# Reshaping a nanobody against an MbtH-like protein

The target is a bacterial MbtH-like domain-containing protein, and the binder is a nanobody. Residues are numbered sequentially along each chain, not by an antibody scheme.

Target sequence: MSWDHPDTHFHVVRNEEGQYSIWPDYKTVPAGWESTGFQGGRDECLAHIDTVWTDMRPLSLQRALAGA

Starting nanobody: QVQLQESGGGLVQAGGSLRLSCAASGGTSSVIRMAWFRQAPGKAREFAAGIKTISGTTDYEDSVKGRFTISRDNAKNTMYLQMNSLKPEDTAVYYCAAYDAEPPELSPSFEESWYWGKGTQVTVSS

Predicted complex (target, then binder):
Amino acid sequence: MSWDHPDTHFHVVRNEEGQYSIWPDYKTVPAGWESTGFQGGRDECLAHIDTVWTDMRPLSLQRALAGA
Amino acid sequence: QVQLQESGGGLVQAGGSLRLSCAASGGTSSVIRMAWFRQAPGKAREFAAGIKTISGTTDYEDSVKGRFTISRDNAKNTMYLQMNSLKPEDTAVYYCAAYDAEPPELSPSFEESWYWGKGTQVTVSS
């Protein structure tokens, strides 16, 4: 098979501040981010993030408030 | 890539109301969150209100809940913040922010992961 699909397969990645993004499967995930294990097409991954990312505040702020 | 323009800030007496607008343009197809953050003098920038662009679900910081209402007109790519019952502690620069979930590079920094407007001043006098 000599052609590539125009649709890239993605996975959902998450950083240390609890923010989410989609990332192509073929790219290395950089330091500070890790795969969540959810994979799919672009729109599937975006819809997943819409559901699972509920608190927009950075985790570093949330931890400071909780320790008070 | 994403460009944000705030408007509607100003000076208002305590108990008054203001409506902020944020027009978004550029590559917005993967913007999954839009939000208002605010920064009072000498303080860190803090979340005030946010909206999920796919579901339309909203979220509010506790100090503004019941007084502020965020909304979005998807056809115009414009987000609004209705601010009622304003208090002097609401005085801040209010920033429109947009989060692109398909960035060309991933940043671990919270603020670098968002596109930011230039801010609009809200001043609430007693």

Everything said here about structure or binding was computed, not measured.

## 1. Ser113→Gly

Ser113 sits in the binder's CDR3, where it only grazed the target's Gln19 and Trp33. Following its replacement with glycine, the target was predicted to be bound about as well as by the current lead, here the starting design. Gly113 made no steady contact. Elsewhere, the binder's Arg33 gave up a salt bridge with the target's Asp50 and bonded to the backbone of Asp55 instead. So little had rested on the serine side chain that its loss probably cost little. The starting design stayed in the lead.

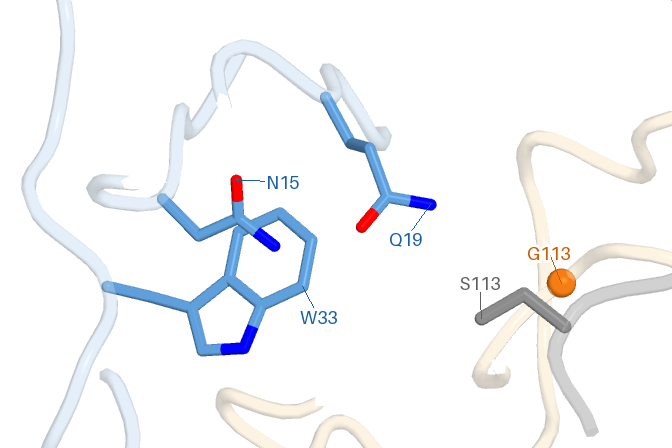
Ser113→Gly near the target's Asn15, Gln19 and Trp33, with the old side chain in gray, the new one in orange and the target's residues in blue. Only one of the repeated predictions is pictured each time, with dashes for its possible hydrogen bonds; only those that persist from model to model count as bonds in the text.

## 2. Ser29→Glu and Ile54→Leu

Ser29, in CDR1, hydrogen-bonded to the target's Arg42. Ile54, in CDR2, lay against the target's Leu46 and Asp50. When both replacements were introduced into the current lead, predicted binding was left essentially unchanged. Glu29 made only slight contact with Arg42, while Leu54 kept both of isoleucine's neighbors. Leucine and isoleucine are similar in size and equally greasy, which probably explains the easy exchange at 54. The lead did not change.

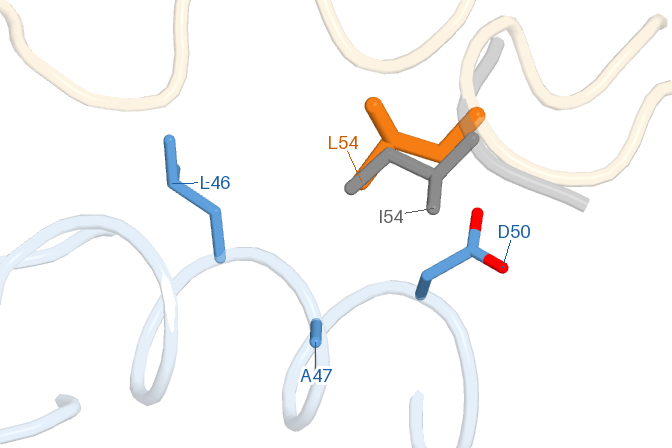
Ile54→Leu beside the target's Leu46, Ala47 and Asp50.

## 3. Ser29→Gln, Ile32→Val and Phe110→Ile

Ser29 again started from its bond to the target's Arg42. Ile32, also in CDR1, packed against Ile49 and Trp53. Phe110, in CDR3, touched Gln19 and Pro58, and its backbone hydrogen-bonded to Gln19. This trio is worth a look, because it was predicted to improve binding to the target. Ile110 kept the backbone bond and reached Glu17, Gln19, Ser60 and Leu61. Val32 rested on Leu46 and Trp53, and Gln29 lightly touched Arg42 and Leu46. The broader contact at 110 may have helped, but the three changes were never separated. All three were carried forward in a new lead.

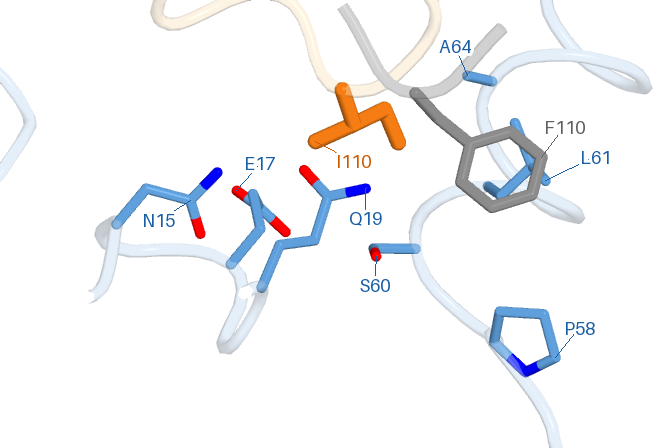
Phe110→Ile among the target's Glu17, Gln19, Pro58, Ser60 and Leu61.

## 4. Ile54→Lys, Ala101→Leu and Trp114→Phe

In the current lead, Ile54 packed on the target's Leu46 and Asp50, and its backbone hydrogen-bonded to Asp50. Ala101, in CDR3, shared a backbone-to-backbone hydrogen bond with the target's Ile22. Trp114, at the far end of CDR3, covered Pro58 and Leu61. Following these replacements, the target was predicted to be bound far worse than by the current lead. The model could not place the complex dependably, so there are no new contacts to interpret. Lysine's charge is a poor match for a greasy neighbor such as Leu46, but any of the three changes could be responsible. None was kept.

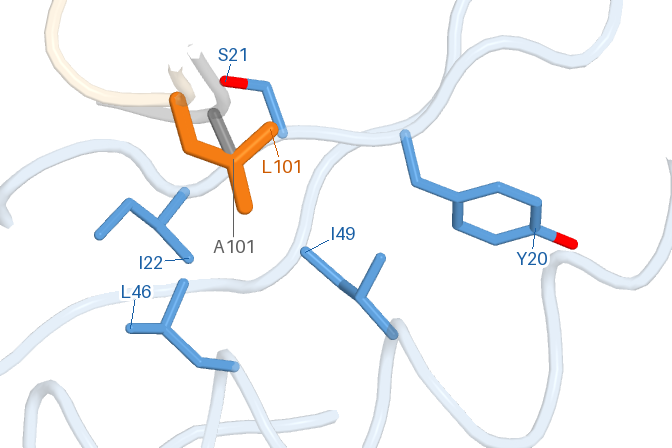
Ala101→Leu near the target's Tyr20, Ser21, Ile22, Leu46 and Ile49.

## 5. Ala101→Arg

This trial changed Ala101 alone, the residue whose backbone pairs with that of the target's Ile22. When arginine was introduced there, binding to the target was predicted to be severely weakened. Again no reliable arrangement emerged. Arginine is far larger than alanine, and the likeliest reading is that this spot has little room for a bigger side chain. Alanine stayed in the lead.

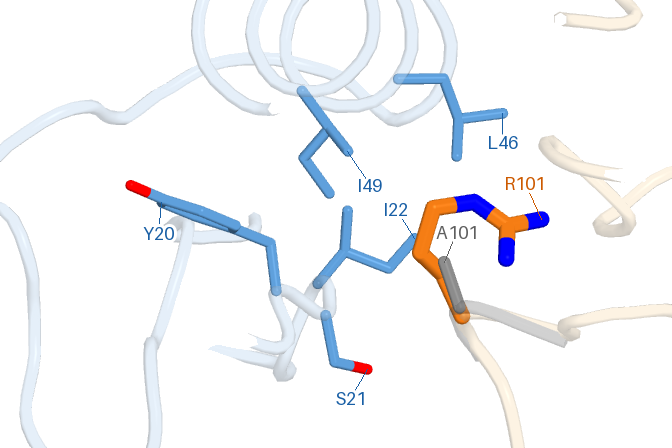
Ala101→Arg near the target's Tyr20, Ser21, Ile22, Leu46 and Ile49.

## 6. Arg33→Glu, Tyr99→Ile and Ala101→Pro

Arg33, in CDR1, used its side chain to hydrogen-bond to the backbone of the target's Trp53 and Asp55, and it packed on Trp53 and Met56. Tyr99, in CDR3, lay against Gln19, Tyr20 and Trp53, with hydrogen bonds to Ser21 and to the backbone of Tyr20. Ala101 kept its pairing with Ile22. This combination is worth a look, because it was predicted to impair binding badly. The model offered no trustworthy pose. Isoleucine has neither tyrosine's ring nor its hydroxyl, so it cannot replace those contacts, though the trial does not apportion blame. The lead was unchanged.

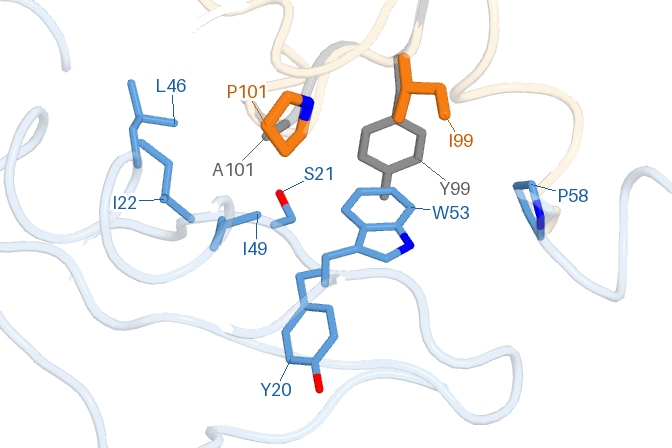
Ala101→Pro and Tyr99→Ile near the target's Tyr20, Ser21, Ile22 and Trp53.

## 7. Arg33→Ala and Asp59→Gly

Arg33 held the backbone of the target's Trp53 and Asp55, as before. Asp59, in CDR2, formed a salt bridge with the target's Arg57 and touched Met56. Following the paired replacements, the target was predicted to be bound worse than by the current lead. Ala33 still met Trp53 but could not form arginine's side-chain hydrogen bonds, and Gly59 merely skimmed Met56. Losing polar contacts at both positions probably contributed, in unknown shares. Neither change was kept.

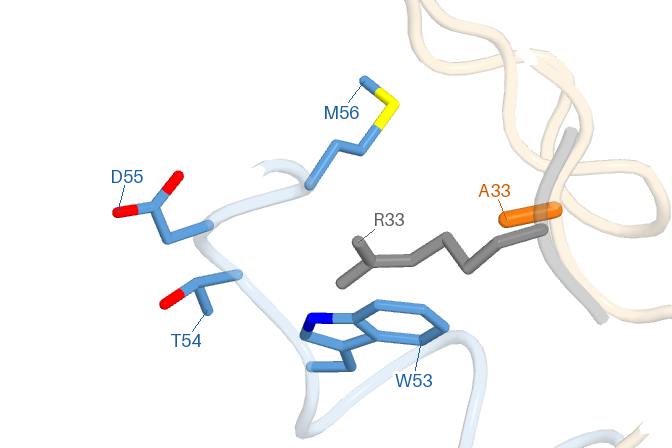
Arg33→Ala near the target's Trp53, Thr54, Asp55 and Met56.

## 8. Pro103→Arg

Pro103, in CDR3, made only glancing contact with the target's Ser21, Ile22 and Trp23. When arginine was introduced there, predicted binding was left essentially unchanged. Arg103 did no more than brush Trp23, and two CDR3 neighbors each lost a contact: Glu102 with Phe10, and Leu106 with Val13. The new side chain seems to have found no firm partner. Proline stayed in the lead.

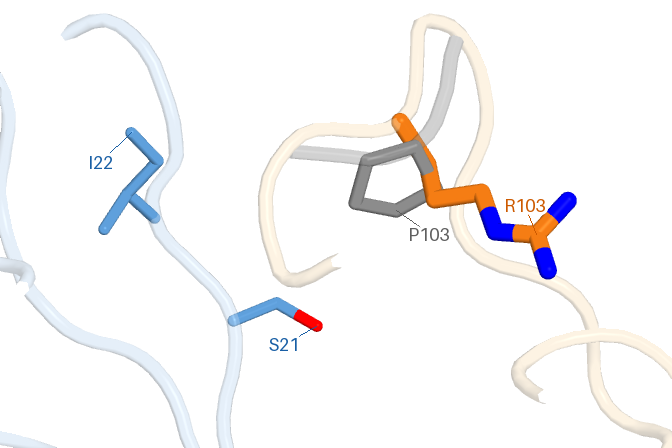
Pro103→Arg near the target's Ser21 and Ile22.

## 9. Lys52→Asn

Lys52, in CDR2, hydrogen-bonded through its side chain to the backbone of the target's Asp50 and Trp53, and it packed on Asp50 and Met56. Its replacement with asparagine is worth a look, because it was predicted to impair binding to the target. Asn52 hydrogen-bonded to Asp50 and kept the packing, but the link to Trp53 was gone, as was the bond from Ile54's backbone to Asp50. Asparagine is shorter and uncharged, so it probably cannot span both anchor points or complement acidic Asp50 as well. Lysine was retained.

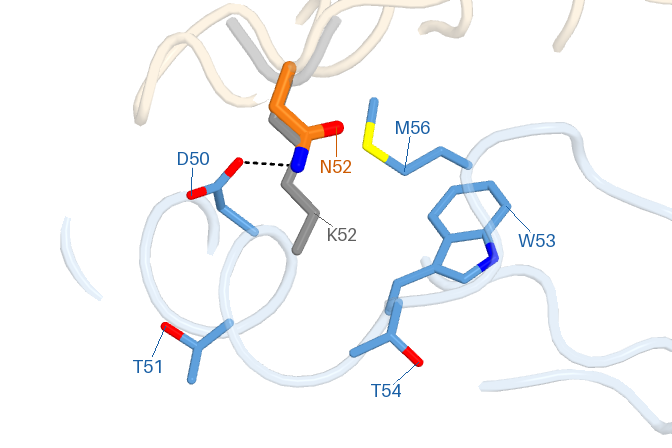
Lys52→Asn near the target's Asp50, Trp53 and Met56.

## 10. Arg33→Ser and Leu106→Ile

Arg33 was again bonded to the backbone of the target's Trp53 and Asp55. Leu106, in CDR3, nestled among Val13, Trp23, Pro30 and Trp33. Following these replacements, the target was predicted to be bound worse than by the current lead. Ser33 hardly reached Met56, and Ile106 had no lasting contact. Serine is too short to replace arginine's reach, which is a plausible part of the loss. Isoleucine is as greasy as leucine but shaped differently, and its share is unknown. The lead stood.

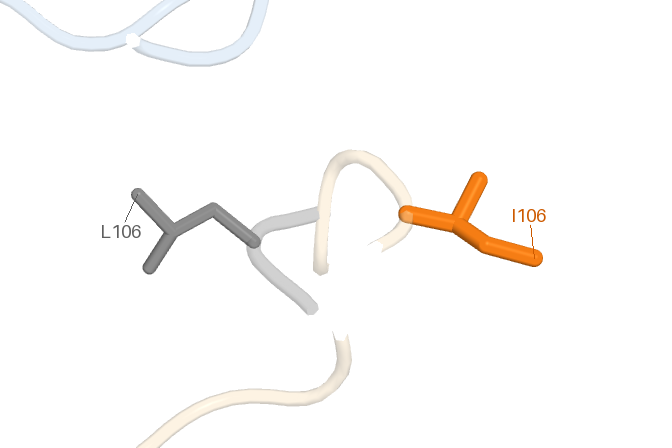
Leu106→Ile, with the old binder laid onto the new pose and no target residue close enough to be drawn.

## 11. Val32→Phe and Gly50→His

Val32 packed on the target's Leu46 and Trp53. Gly50, in CDR2, just touched Met56. When both larger residues were introduced into the current lead, binding to the target was predicted to be severely weakened. No dependable pose was left to read. Phenylalanine's bulk may have been too much for the space that valine filled, but histidine could equally be at fault. Both changes were dropped.

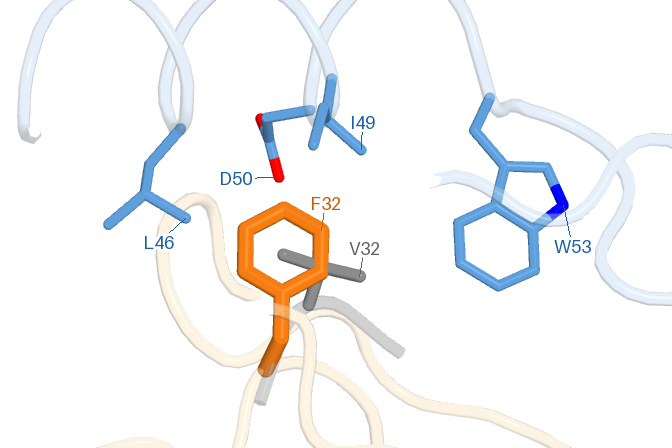
Val32→Phe near the target's Leu46, Ile49, Asp50 and Trp53.

## 12. Gly50→Ile and Pro103→Arg

Gly50 still had only its faint contact with Met56, and Pro103 its light touch on Ser21, Ile22 and Trp23. This pair is worth a look, because it was predicted to improve binding to the target. Ile50 packed on Met56 and Pro58, and Arg103 now hydrogen-bonded to Ser21. Arginine alone had made no real difference on the same lead, so the gain probably came from greasy Ile50 or from the two together. Both were carried forward in a new lead.

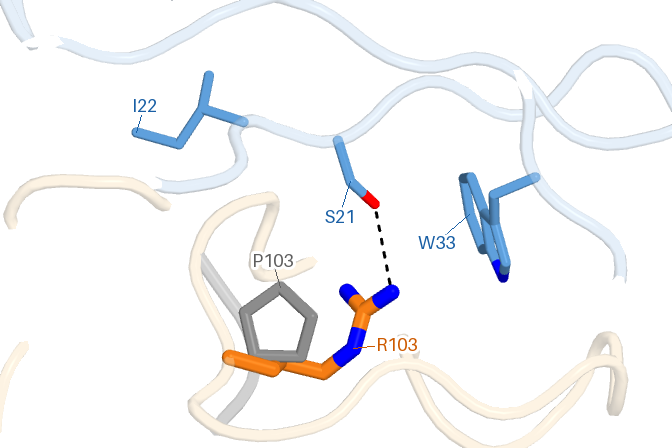
Pro103→Arg near the target's Ser21, Ile22 and Trp33.

## 13. Ile50→Arg and Tyr99→Gln

The newly added Ile50 covered the target's Met56 and Pro58. Tyr99 packed on Gln19, Tyr20 and Trp53 and hydrogen-bonded to the backbone of Tyr20. Following these replacements, the target was predicted to be bound far worse than by the current lead. The pose was too uncertain to show new contacts. Arginine puts a charge where a greasy side chain had sat, and glutamine lacks an aromatic ring; either could have done the damage. Both originals stayed.

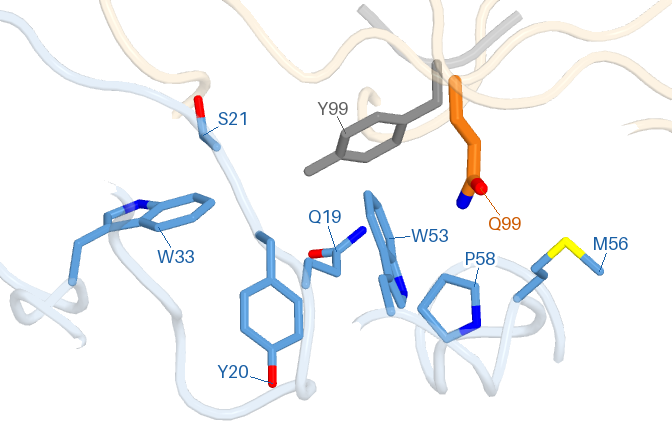
Tyr99→Gln near the target's Gln19, Tyr20, Ser21 and Trp53.

## 14. Arg33→Ala

Arg33 was now changed on its own, from the same bonds to the backbone of Trp53 and Asp55 and the same packing on Trp53 and Met56. When alanine was introduced, binding to the target was predicted to be weakened. Ala33 kept only Trp53. Nearby Val32 gained a contact with Trp53 and Asp59 one with Arg57, evidently without making up the difference. The simplest inference is that arginine's length and hydrogen bonds matter here. Arginine was kept.

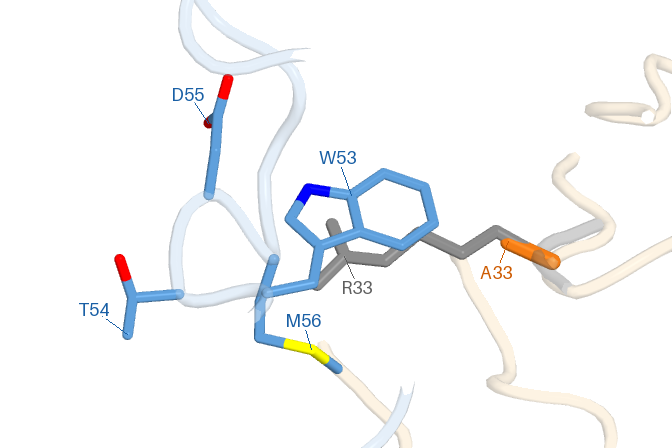
Arg33→Ala near the target's Trp53, Thr54, Asp55 and Met56.

## 15. Arg33→Met and Pro108→Leu

Arg33 held the same contacts, while Pro108, in CDR3, just met the target's Trp33. This pair is worth a look, because it was not predicted to move binding to the target appreciably. Met33 packed on Trp53 without arginine's hydrogen bonds, and Leu108 found no stable partner. Methionine is long and greasy, so contact with Trp53 may offset the missing polar bonds, although Leu108 clouds that reading. The lead was unchanged.

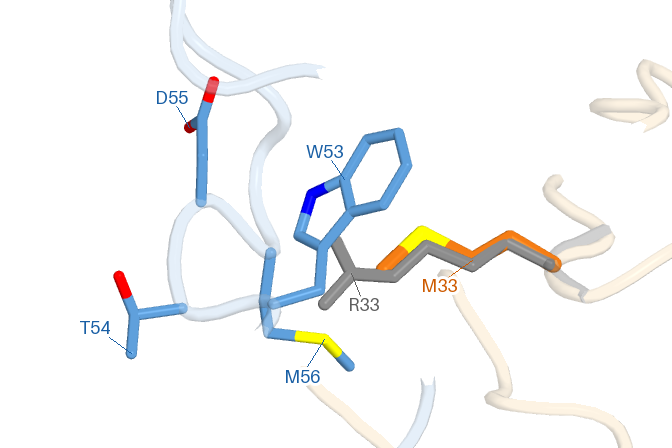
Arg33→Met near the target's Trp53, Thr54, Asp55 and Met56.

## 16. Ser113→Gly

The first trial's replacement returned on a different background. In the current lead, Ser113 had no steady contact with the target. Following its replacement with glycine, the target was predicted to be bound better than by the current lead. Gly113 touched nothing either, but Arg103 gained a hydrogen bond to Gln19 and packing on Ser21, and Ala101's backbone bonded to Ser21. Glycine's flexibility may have let CDR3 settle differently, though the contacts do not prove it. Glycine was carried forward in a new lead.

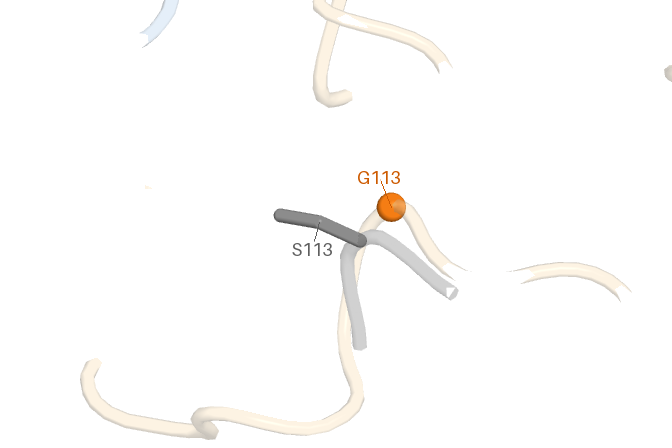
Ser113→Gly, with no target residue close enough to be drawn.

## 17. Arg33→Thr, Arg103→Asn and Ser109→Trp

Arg33 kept its grip on the backbone of Trp53 and Asp55. Arg103 hydrogen-bonded to Gln19 and packed on Ser21 and Trp33, and Ser109, in CDR3, skimmed Gln19. When all three replacements were introduced into the current lead, binding to the target was predicted to be severely weakened. Thr33 barely met Trp53, Asn103 made faint contact with Trp3 and Trp23, and Trp109 had no steady partner. Two long, charged side chains had given way to shorter, neutral ones, a likely but unseparated part of the loss. None was kept.

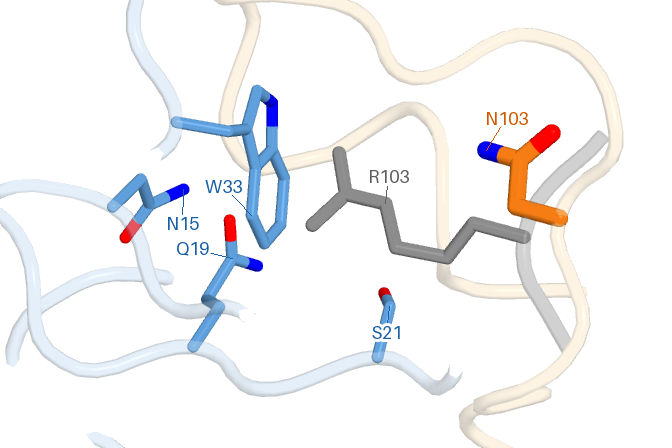
Arg103→Asn near the target's Asn15, Gln19, Ser21 and Trp33.

## The final design

The overall best was the lead from trial 16, predicted to bind far better than the starting design. It carries Ser29→Gln, Ile32→Val, Gly50→Ile, Pro103→Arg, Phe110→Ile and Ser113→Gly.

Final nanobody: QVQLQESGGGLVQAGGSLRLSCAASGGTQSVVRMAWFRQAPGKAREFAAIIKTISGTTDYEDSVKGRFTISRDNAKNTMYLQMNSLKPEDTAVYYCAAYDAERPELSPSIEEGWYWGKGTQVTVSS

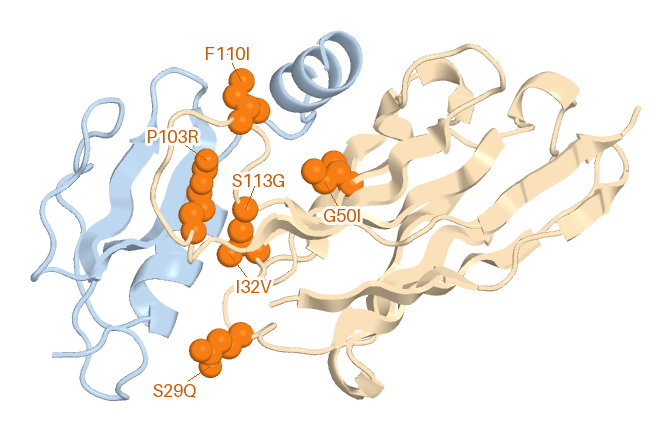
The whole final complex, with the target in pale blue, the binder in pale orange and the side chains that differ from the start as orange spheres.

## What this target wants from a binder

The predictions favor a long side chain at binder position 33, facing the target's Trp53 and Met56. Arginine served best, alanine alone was worse, and methionine held level in a pair. At 52, lysine was favored over asparagine for reaching the backbone of Asp50 and Trp53.

Position 101 calls for a small residue beside Ile22: arginine alone was very damaging, and leucine and proline each appeared in combinations that failed. Tyrosine at 99 is worth keeping, since both trials that removed it went badly, though always with other changes.

Greasy side chains suit several places. Leucine or isoleucine works at 54, against Leu46. Isoleucine at 50 seems to suit Met56 and Pro58, and at 110 it fits beside Leu61, though both arrived with other changes. Leucine at 106 fills the pocket around Trp23 and Trp33. Valine at 32 looks safer than phenylalanine.

Arginine at 103 had value only in context, as did glycine at 113. The predictions advise against bulk at 101 and short side chains at 33, and they raise doubts about charge at 50 or 54.